Q: The target is a bacterial peptidyl-prolyl cis-trans isomerase: MGVAELLLKRKQELIEKNKTEGLAFREEYKLKEGVTETESGLLYEVITIGEGVKPTLSDTVLCHYHGTNINGEVFDSSVLRKKPAAFPLENVIKGWAEGVQLMPVGSKFRFVVKPEIGYKDREISKELGPYSTMIFEVELMGIL

The starting design is an antibody Fv, numbered sequentially along each chain: VH: EVQLVQSGAEVKKPGASVKVSCKASGYTITDYMIYWVRQAPGQGLEWIGEILAKYDIQNFNEKFKSRATLTVDTSTSTAYLELSSLRSEDTAVYYCARLSSFDYWGQGTLVTVSS VL: DIQMTQSPSSLSASVGDRVTITCKASQNIDELLAWFQQKPGKAPKGLIYSASNLESGVPSRFSGSGSGTDFTLTISSLQPEDFATYYCQQRYSSPTTFGQGTKVEIK

Co-folded model of the target and the binder:
Amino acid sequence: MGVAELLLKRKQELIEKNKTEGLAFREEYKLKEGVTETESGLLYEVITIGEGVKPTLSDTVLCHYHGTNINGEVFDSSVLRKKPAAFPLENVIKGWAEGVQLMPVGSKFRFVVKPEIGYKDREISKELGPYSTMIFEVELMGIL
Amino acid sequence: EVQLVQSGAEVKKPGASVKVSCKASGYTITDYMIYWVRQAPGQGLEWIGEILAKYDIQNFNEKFKSRATLTVDTSTSTAYLELSSLRSEDTAVYYCARLSSFDYWGQGTLVTVSS
Amino acid sequence: DIQMTQSPSSLSASVGDRVTITCKASQNIDELLAWFQQKPGKAPKGLIYSASNLESGVPSRFSGSGSGTDFTLTISSLQPEDFATYYCQQRYSSPTTFGQGTKVEIK
């Protein structure tokens, strides 16, 4: 078996692991009381409900967020950086674009984002490999 | 309908302060960033600063940071810009704005600084 | 902070001319650029958001294009009411910033 063939096999094994473990996590999570599944397969629960307007796809929003893989390992967090981040909703992954539009300003939601509405086959970091399921806690602070 | 209505024109002496009001109606003022912009006679738009009231998040043009104060009174849905230590070059029309996917501007407040 | 540079700073044109104004960002802002029109003694008026989307009530002779760092506002056939100053603004990150303006004058 050549070097290129071995690397492809290892990549396929990682993808299958991430898909399988992510699916198992999502199937268990959606049984939790208070979790909603949208038509796209986005899973979410309301941590705190705000009283504000829901943003639209053309808005730029200001958020605090904390993102982990299914094992709780952080891949990205504005909370840890102590600085909220601005996101044009047209430019974010599909799960975020859909999910944040469900949030009244002032809300905090937890999202579980399957890879098909996330980064799909992209390897983002050590903590977030191809076809990974993502968990985000997102606080929508306002519309810019 | 969304409206931003500002306080009337002001004449000030050098060294004084001015407080410009901007009353928001037709939406919840704490949901959106409020921007403050000024325009001196014959000049372009100059950003002063911005405020997201619920979290008291503020950013300022460095030029104004030591002299400008931004506040929002949520009970009256009114934003305020206070500019201290006025100089003649502070003579301008001051605008508040909501600059999202739909833009709303106040009508402007002329502040004249003269001895 | 993201700096916005407009070109030209002023231009003279006749009714019916095609007018092109450019705006350059100091870093990538995707498509998150707005254009404003301002007439003397009036508040600015939004024309275009997200680089190419006309705001409600804006005539179709206005168009915008570009992404990344280079953006263009075009007026296909200049009308008398279009003599004004035009500004670009990035909405990609805080603090939001404006170009210095382009004054369009009657020739």
């Amino acid at each position: 078996m050549g070097v290129a063939e071995l690397l492809l096999k290892r990549k396929q094994e990682l993808i299958e692991k991430n898909k399988t473990e992510g699916l198992a996590f999502r199937e268990e999570y959606k049984l939790k009381e208070g979790v909603t599944e949208t038509e796209s397969g986005l899973l979410y629960e309301v941590i705190t409900i705000g009283e504000g307007v829901k943003p639209t796809l053309s808005d730029t929003v200001l958020c605090h967020y904390h993102g982990t893989n299914i094992n709780g390992e952080v891949f990205d967090s504005s909370v840890l950086r102590k600085k909220p981040a601005a996101f044009p909703l047209e430019n974010v992954i599909k799960g975020w674009a859909e999910g944040v539009q469900l949030m009244p300003v002032g809300s905090k939601f937890r999202f579980v984002v399957k890879p098909e509405i996330g980064y799909k086959d992209r390897e983002i970091s050590k903590e977030l490999g191809p076809y990974s399921t993502m968990i985000f806690e997102v606080e929508l602070m306002g519309i810019l | 309908e969304v409206q931003l209505v500002q306080s009337g024109a002001e004449v000030k002496k050098p060294g004084a302060s001015v407080k410009v009001s901007c009353k928001a109606s037709g939406y919840t003022i704490t949901d959106y960033m409020i921007y403050w912009v000024r325009q001196a006679p014959g000049q372009g738009l100059e950003w002063i600063g911005e405020i997201l009231a619920k979290y008291d998040i503020q950013n300022f043009n460095e030029k104004f940071k030591s002299r400008a104060t931004l506040t929002v009174d949520t009970s009256t849905s009114t934003a305020y810009l206070e500019l201290s230590s006025l100089r003649s070059e502070d003579t301008a029309v001051y605008y508040c704005a909501r600059l999202s996917s739909f833009d709303y501007w106040g009508q402007g407040t002329l502040v004249t600084v003269s001895s | 902070d993201i700096q916005m540079t407009q070109s030209p700073s002023s231009l003279s044109a006749s009714v019916g001319d095609r007018v092109t104004i450019t705006c350059k960002a100091s870093q990538n802002i995707d498509e998150l650029l707005a254009w404003f029109q301002q007439k003397p003694g009036k508040a600015p008026k939004g024309l275009i958001y997200s680089a190419s989307n006309l705001e409600s009530g804006v005539p179709s002779r206005f168009s915008g294009s570009g992404s990344g760092t280079d953006f263009t506002l075009t007026i296909s056939s200049l009308q008398p009411e279009d003599f004004a100053t035009y500004y670009c603004q990035q909405r990609y990150s805080s603090p939001t910033t404006f170009g210095q303006g382009t004054k369009v004058e009657i020739k």

How does it sit?

A: Every structure and binding outcome here is computed rather than measured. VH D31, Y32 and M33 lie against target G52, V53, V105, I143 and L144, with VH D31 and M33 hydrogen-bonding backbone to backbone with target I143. VH L52, Y55 and I57 cover target L62, E139, M141 and G142. VH S101 hydrogen-bonds to target S58 and D59, and VL L32 rests on target P88.

Q: The first step makes L to G at VH position 99 and S to R at VL position 50. The old residues graze target L144 and E90, respectively. Which way does affinity shift?

A: Sharply downward, by prediction. No reliable pose emerges, and neither mutation can be blamed alone.

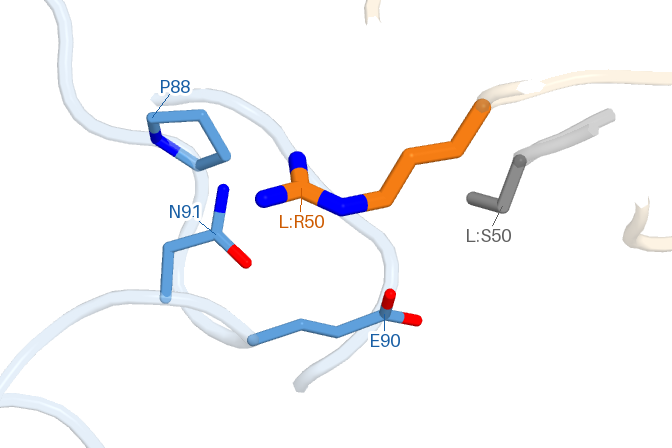
S to R at VL position 50 is overlaid on the parent pose near target P88, E90 and N91, with the old side chain gray, the new orange and the target blue. Only one of the repeated predictions is pictured each time, with dashes for its possible hydrogen bonds; the text follows the consensus of the predictions, so the two can differ.

Q: Next, L to G at VH position 99, beside target L144, comes with T to G at VL position 96, which has no steady contact. Tighter or looser?

A: Much looser in the prediction, with no settled pose. Two glycines may make the loops too flexible.

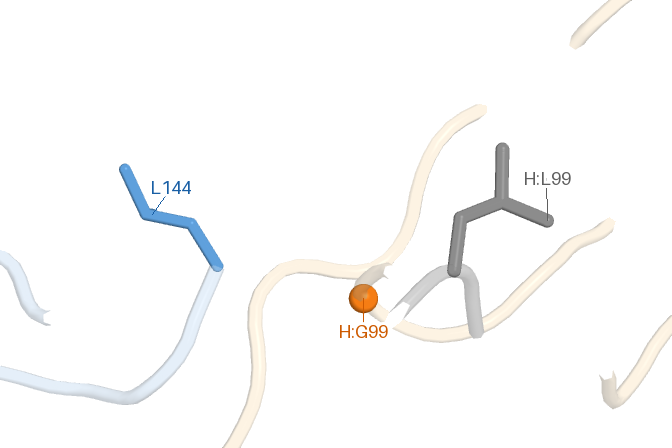
L to G at VH position 99 is shown beside target L144.

Q: Take I to W at VH position 57, which rests on target L62, and S to Y at VL position 50, which brushes target E90. Binding stays about equal: true or false?

A: False; predicted binding is far worse. The placement is uncertain, and either larger ring might crowd the interface.

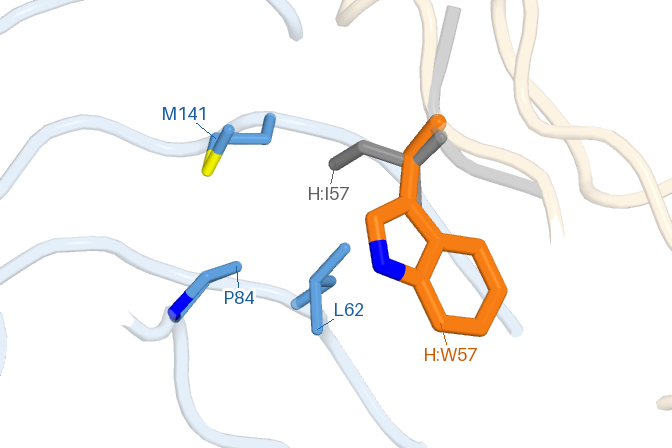
I to W at VH position 57 is overlaid on the parent pose near target L62, P84 and M141.

Q: Y to L at VH position 32 replaces a ring lying against target V53 and I143, while S to D at VL position 50 changes the serine near target E90. Keep, cut or indifferent?

A: Cut; modelled binding worsens greatly, without a dependable pose. Lost aromatic packing or repulsion between two acids could be responsible.

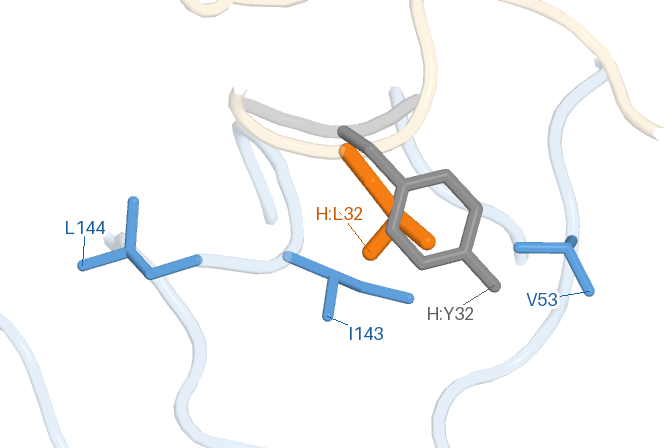
Y to L at VH position 32 is overlaid on the parent pose near target V53, I143 and L144.

Q: VL E31 only skims target N91. Where does E to S at position 31 send affinity?

A: Upward; affinity is predicted to rise greatly, and this becomes the parent sequence. The serine lightly touches target E90 and N91, and the hydrogen bond to target D59 passes from VH S101 to VH S100. Removing a negative charge near target E90 plausibly relieves repulsion.

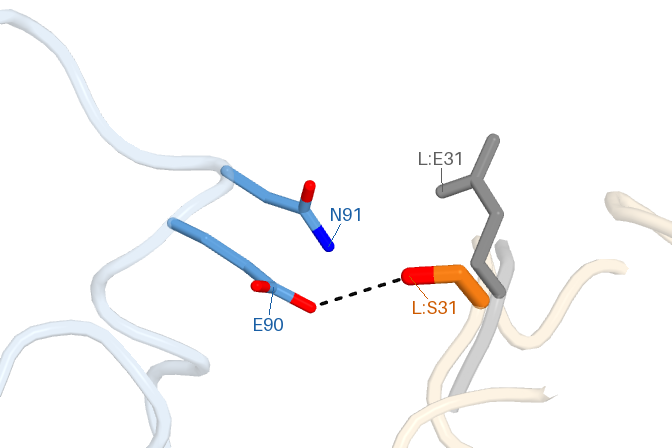
E to S at VL position 31 is shown with target E90 and N91.

Q: VH S100 now hydrogen-bonds to target D59. Is S to I at position 100 tighter or looser than the parent sequence?

A: Far looser, as computed, with no trustworthy pose. Isoleucine lacks the hydroxyl, and its branched bulk probably fits poorly.

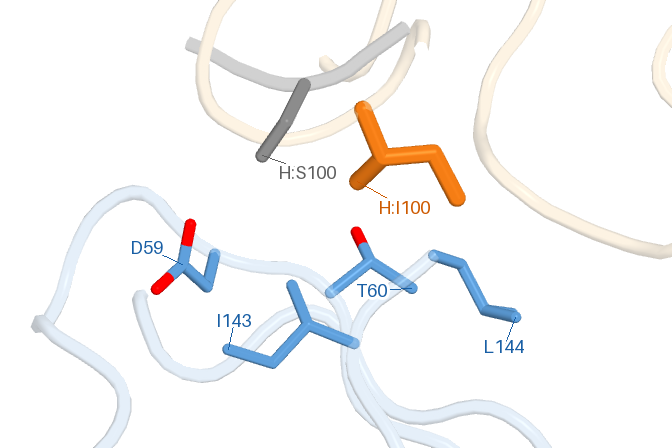
S to I at VH position 100 is overlaid on the parent pose near target D59, T60, I143 and L144.

Q: In VH, L to I at position 99 accompanies S to N at position 101. The leucine grazes target L144, and the serine target S58 and D59. Is it true that binding holds level?

A: No; predicted binding is worse. The isoleucine still grazes target L144, and the asparagine hydrogen-bonds to target S58. However, VH S100 loses its bond to target D59 and VH I57 its packing against target M141, which may outweigh that gain.

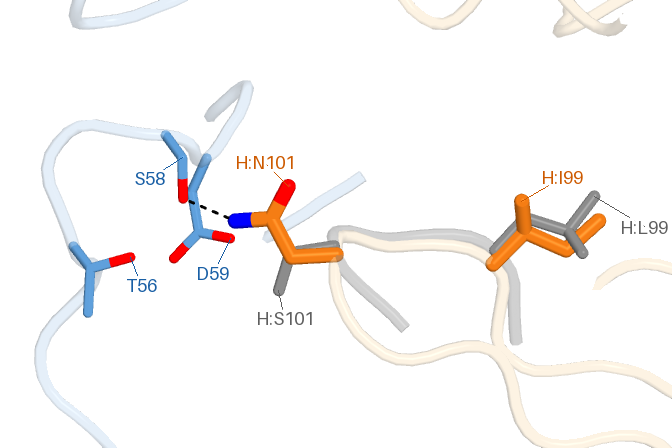
S to N at VH position 101 and L to I at VH position 99 are shown with target T56, S58 and D59.

Q: In VL, framework Y49 leans on target S58, and S50 brushes target E90. What is the call on Y to M at position 49 with S to R at position 50?

A: Keep; predicted binding improves, and both join the parent sequence. The methionine makes no steady contact. The arginine lies against target S58 and E90, hydrogen-bonding to the former's backbone and forming a salt bridge with the latter. The bond to target D59 returns from VH S100 to VH S101. Charge pairing may help, though this step cannot separate the mutations.

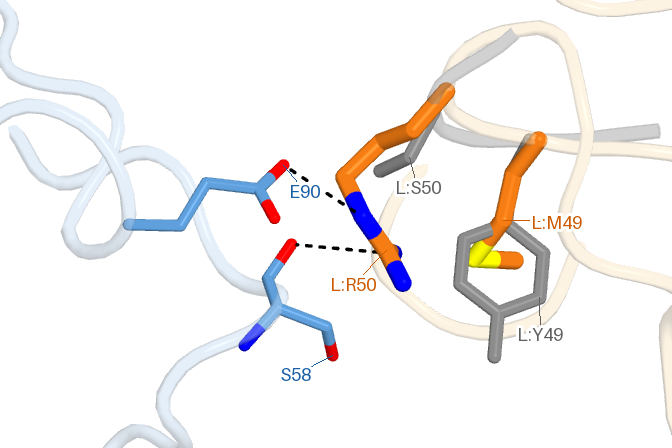
S to R at VL position 50 and Y to M at VL position 49 are shown with target S58 and E90.

Q: Y to L at VH position 32 now comes with R to H at VL position 50. The tyrosine contacts target V53 and I143, the arginine target S58 and E90. Which direction does affinity take?

A: Steeply downward, by prediction, and the pose is unresolved. Histidine is shorter and mostly neutral, so it probably cannot sustain the salt bridge. Both variants with leucine at VH position 32 fare badly, but neither isolates it.

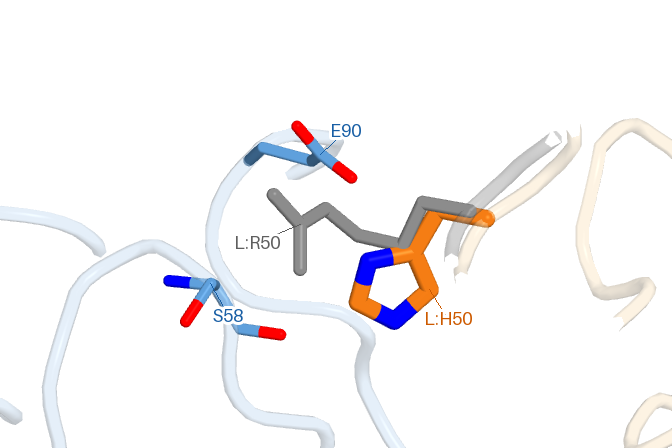
R to H at VL position 50 is overlaid on the parent pose near target S58 and E90.

Q: What about R to S at VL position 50 alone, replacing that partner of target S58 and E90? Tighter or looser?

A: Looser in the model. Serine scarcely reaches either residue. New contacts appear, from VH Y35 to target L144, VH S101 to target D59 and VL D30 to target N91, but do not compensate. Arginine itself therefore helps in this parent sequence, probably through reach and charge.

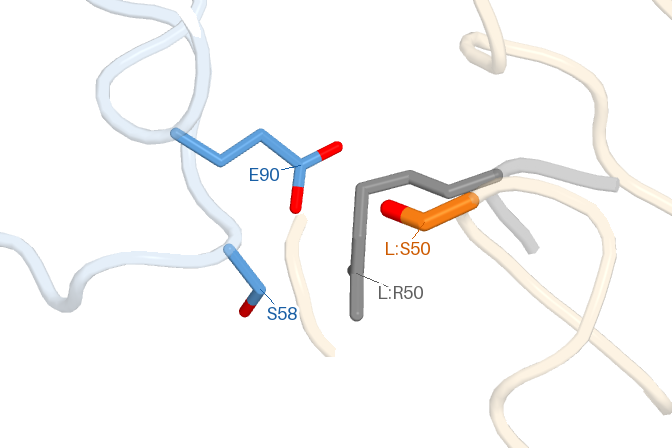
R to S at VL position 50 is shown with target S58 and E90.

Q: VH L52 sits against target G142. Claim: L to I at position 52 binds about equally. True or false?

A: False; it is predicted to bind worse. Isoleucine touches target L62 as well as G142, so the contacts do not explain the drop.

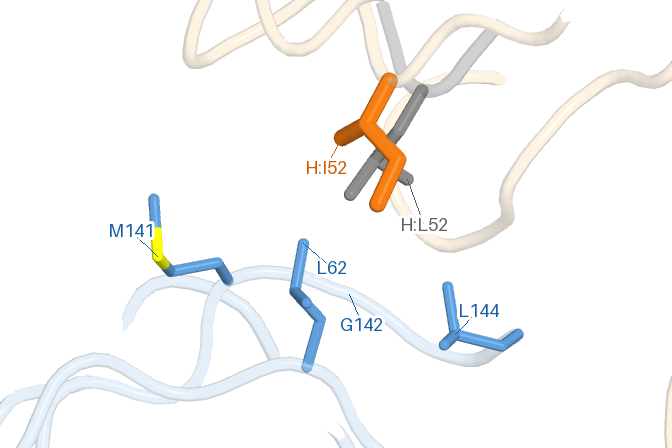
L to I at VH position 52 is shown with target L62, M141, G142 and L144.

Q: VH S100 now just skims target D59, I143 and L144. Keep, cut or indifferent for S to T at position 100?

A: Cut; computed binding worsens. Threonine presses against target I143 and L144, but its added methyl may crowd the site.

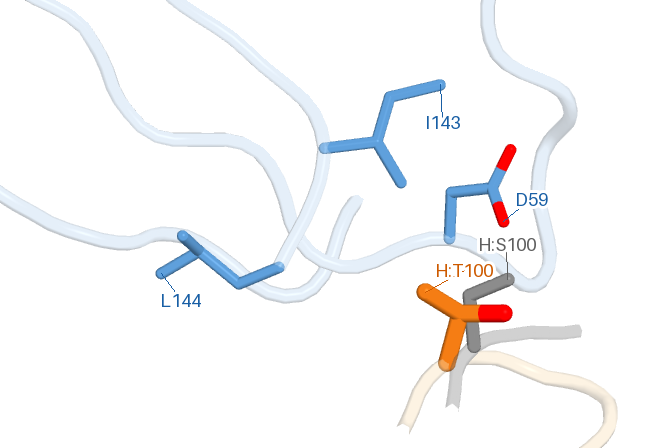
S to T at VH position 100 is shown with target D59, I143 and L144.

Q: VH M33 pairs backbones with target I143 and rests on target L144. How does M to R at position 33 move affinity?

A: Far downward, by prediction, leaving no convincing pose. A charged side chain probably suits this hydrophobic spot poorly.

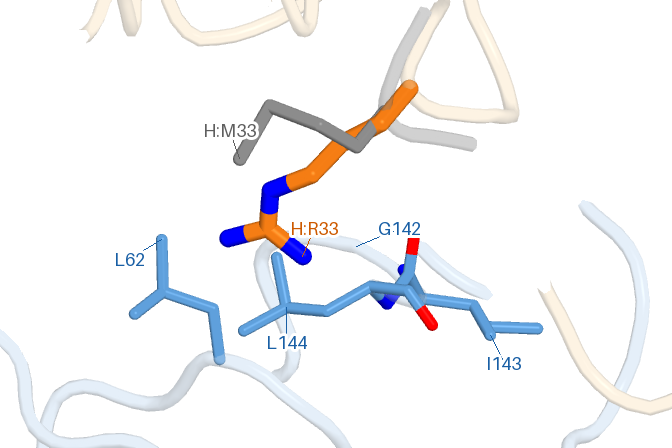
M to R at VH position 33 is overlaid on the parent pose near target L62, G142, I143 and L144.

Q: S to A at VH position 100 trims the serine that skims target D59, I143 and L144. Tighter or looser?

A: Neither; predicted affinity roughly matches the parent sequence, which keeps its serine. Alanine makes the same light contacts, suggesting that small size matters more here than the hydroxyl.

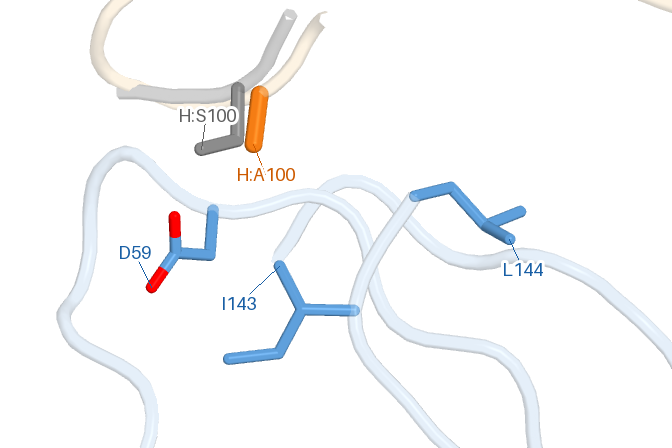
S to A at VH position 100 is shown with target D59, I143 and L144.

Q: That same S to A at VH position 100 now joins S to V at VH position 101, whose serine hydrogen-bonds to target D59. True or false: binding is about equal?

A: False; modelled binding is far worse, with no clear placement. Since alanine alone is tolerated, valine is the likely cause, perhaps because it adds bulk and leaves neither position a hydroxyl for target D59.

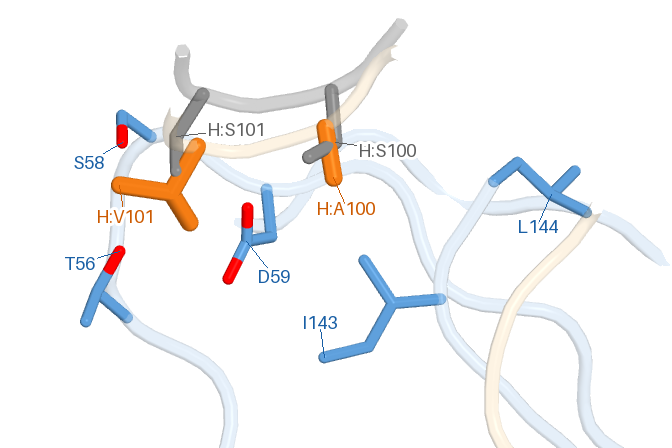
S to V at VH position 101 and S to A at VH position 100 are overlaid on the parent pose near target T56, S58, D59, I143 and L144.

Q: VH L52 contacts target G142, while VH Y55 lies against target M141 and hydrogen-bonds to target E139. What is the call on L to F at position 52 with Y to F at position 55?

A: Cut; predicted binding falls greatly, and no pose is credible. The first mutation may overfill its site, and the second removes a hydrogen-bonding hydroxyl; their shares are unknown.

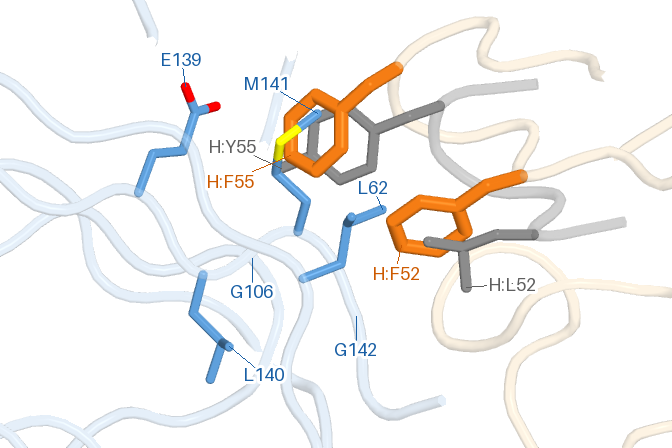
Y to F at VH position 55 and L to F at VH position 52 are shown with target L62, G106, E139, L140, M141 and G142.

Q: Which design comes out best?

A: The one carrying E to S at position 31, Y to M at position 49 and S to R at position 50, all in VL. Its interface is confidently modelled, and it is predicted to bind far better than the start: VH: EVQLVQSGAEVKKPGASVKVSCKASGYTITDYMIYWVRQAPGQGLEWIGEILAKYDIQNFNEKFKSRATLTVDTSTSTAYLELSSLRSEDTAVYYCARLSSFDYWGQGTLVTVSS VL: DIQMTQSPSSLSASVGDRVTITCKASQNIDSLLAWFQQKPGKAPKGLIMRASNLESGVPSRFSGSGSGTDFTLTISSLQPEDFATYYCQQRYSSPTTFGQGTKVEIK

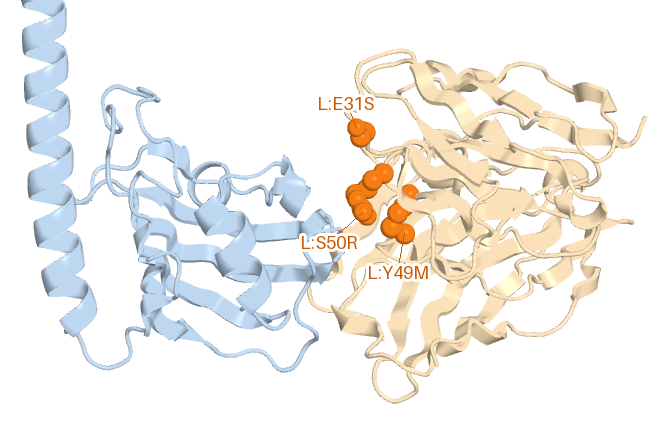
The final complex shows the target in pale blue and the binder in pale orange, with side chains that differ from the start as orange spheres.

Q: What does this target want from a binder?

A: The predictions favor keeping VH D31, Y32 and M33 against target V53, I143 and L144, combining backbone hydrogen bonds with hydrophobic packing. They also favor leucine at VH position 52, tyrosine at 55 for target E139, and isoleucine at 57, though only the leucine is tested alone. VH position 100 does best with a small serine or alanine, and 101 with serine for target D59. Near target E90, they favor neutral serine at VL position 31 and long, positive arginine at VL position 50.

They argue against acids near target E90, arginine at VH position 33 and branched side chains at VH position 100. Glycine at VH position 99 is also suspect, though it appears only in paired mutations.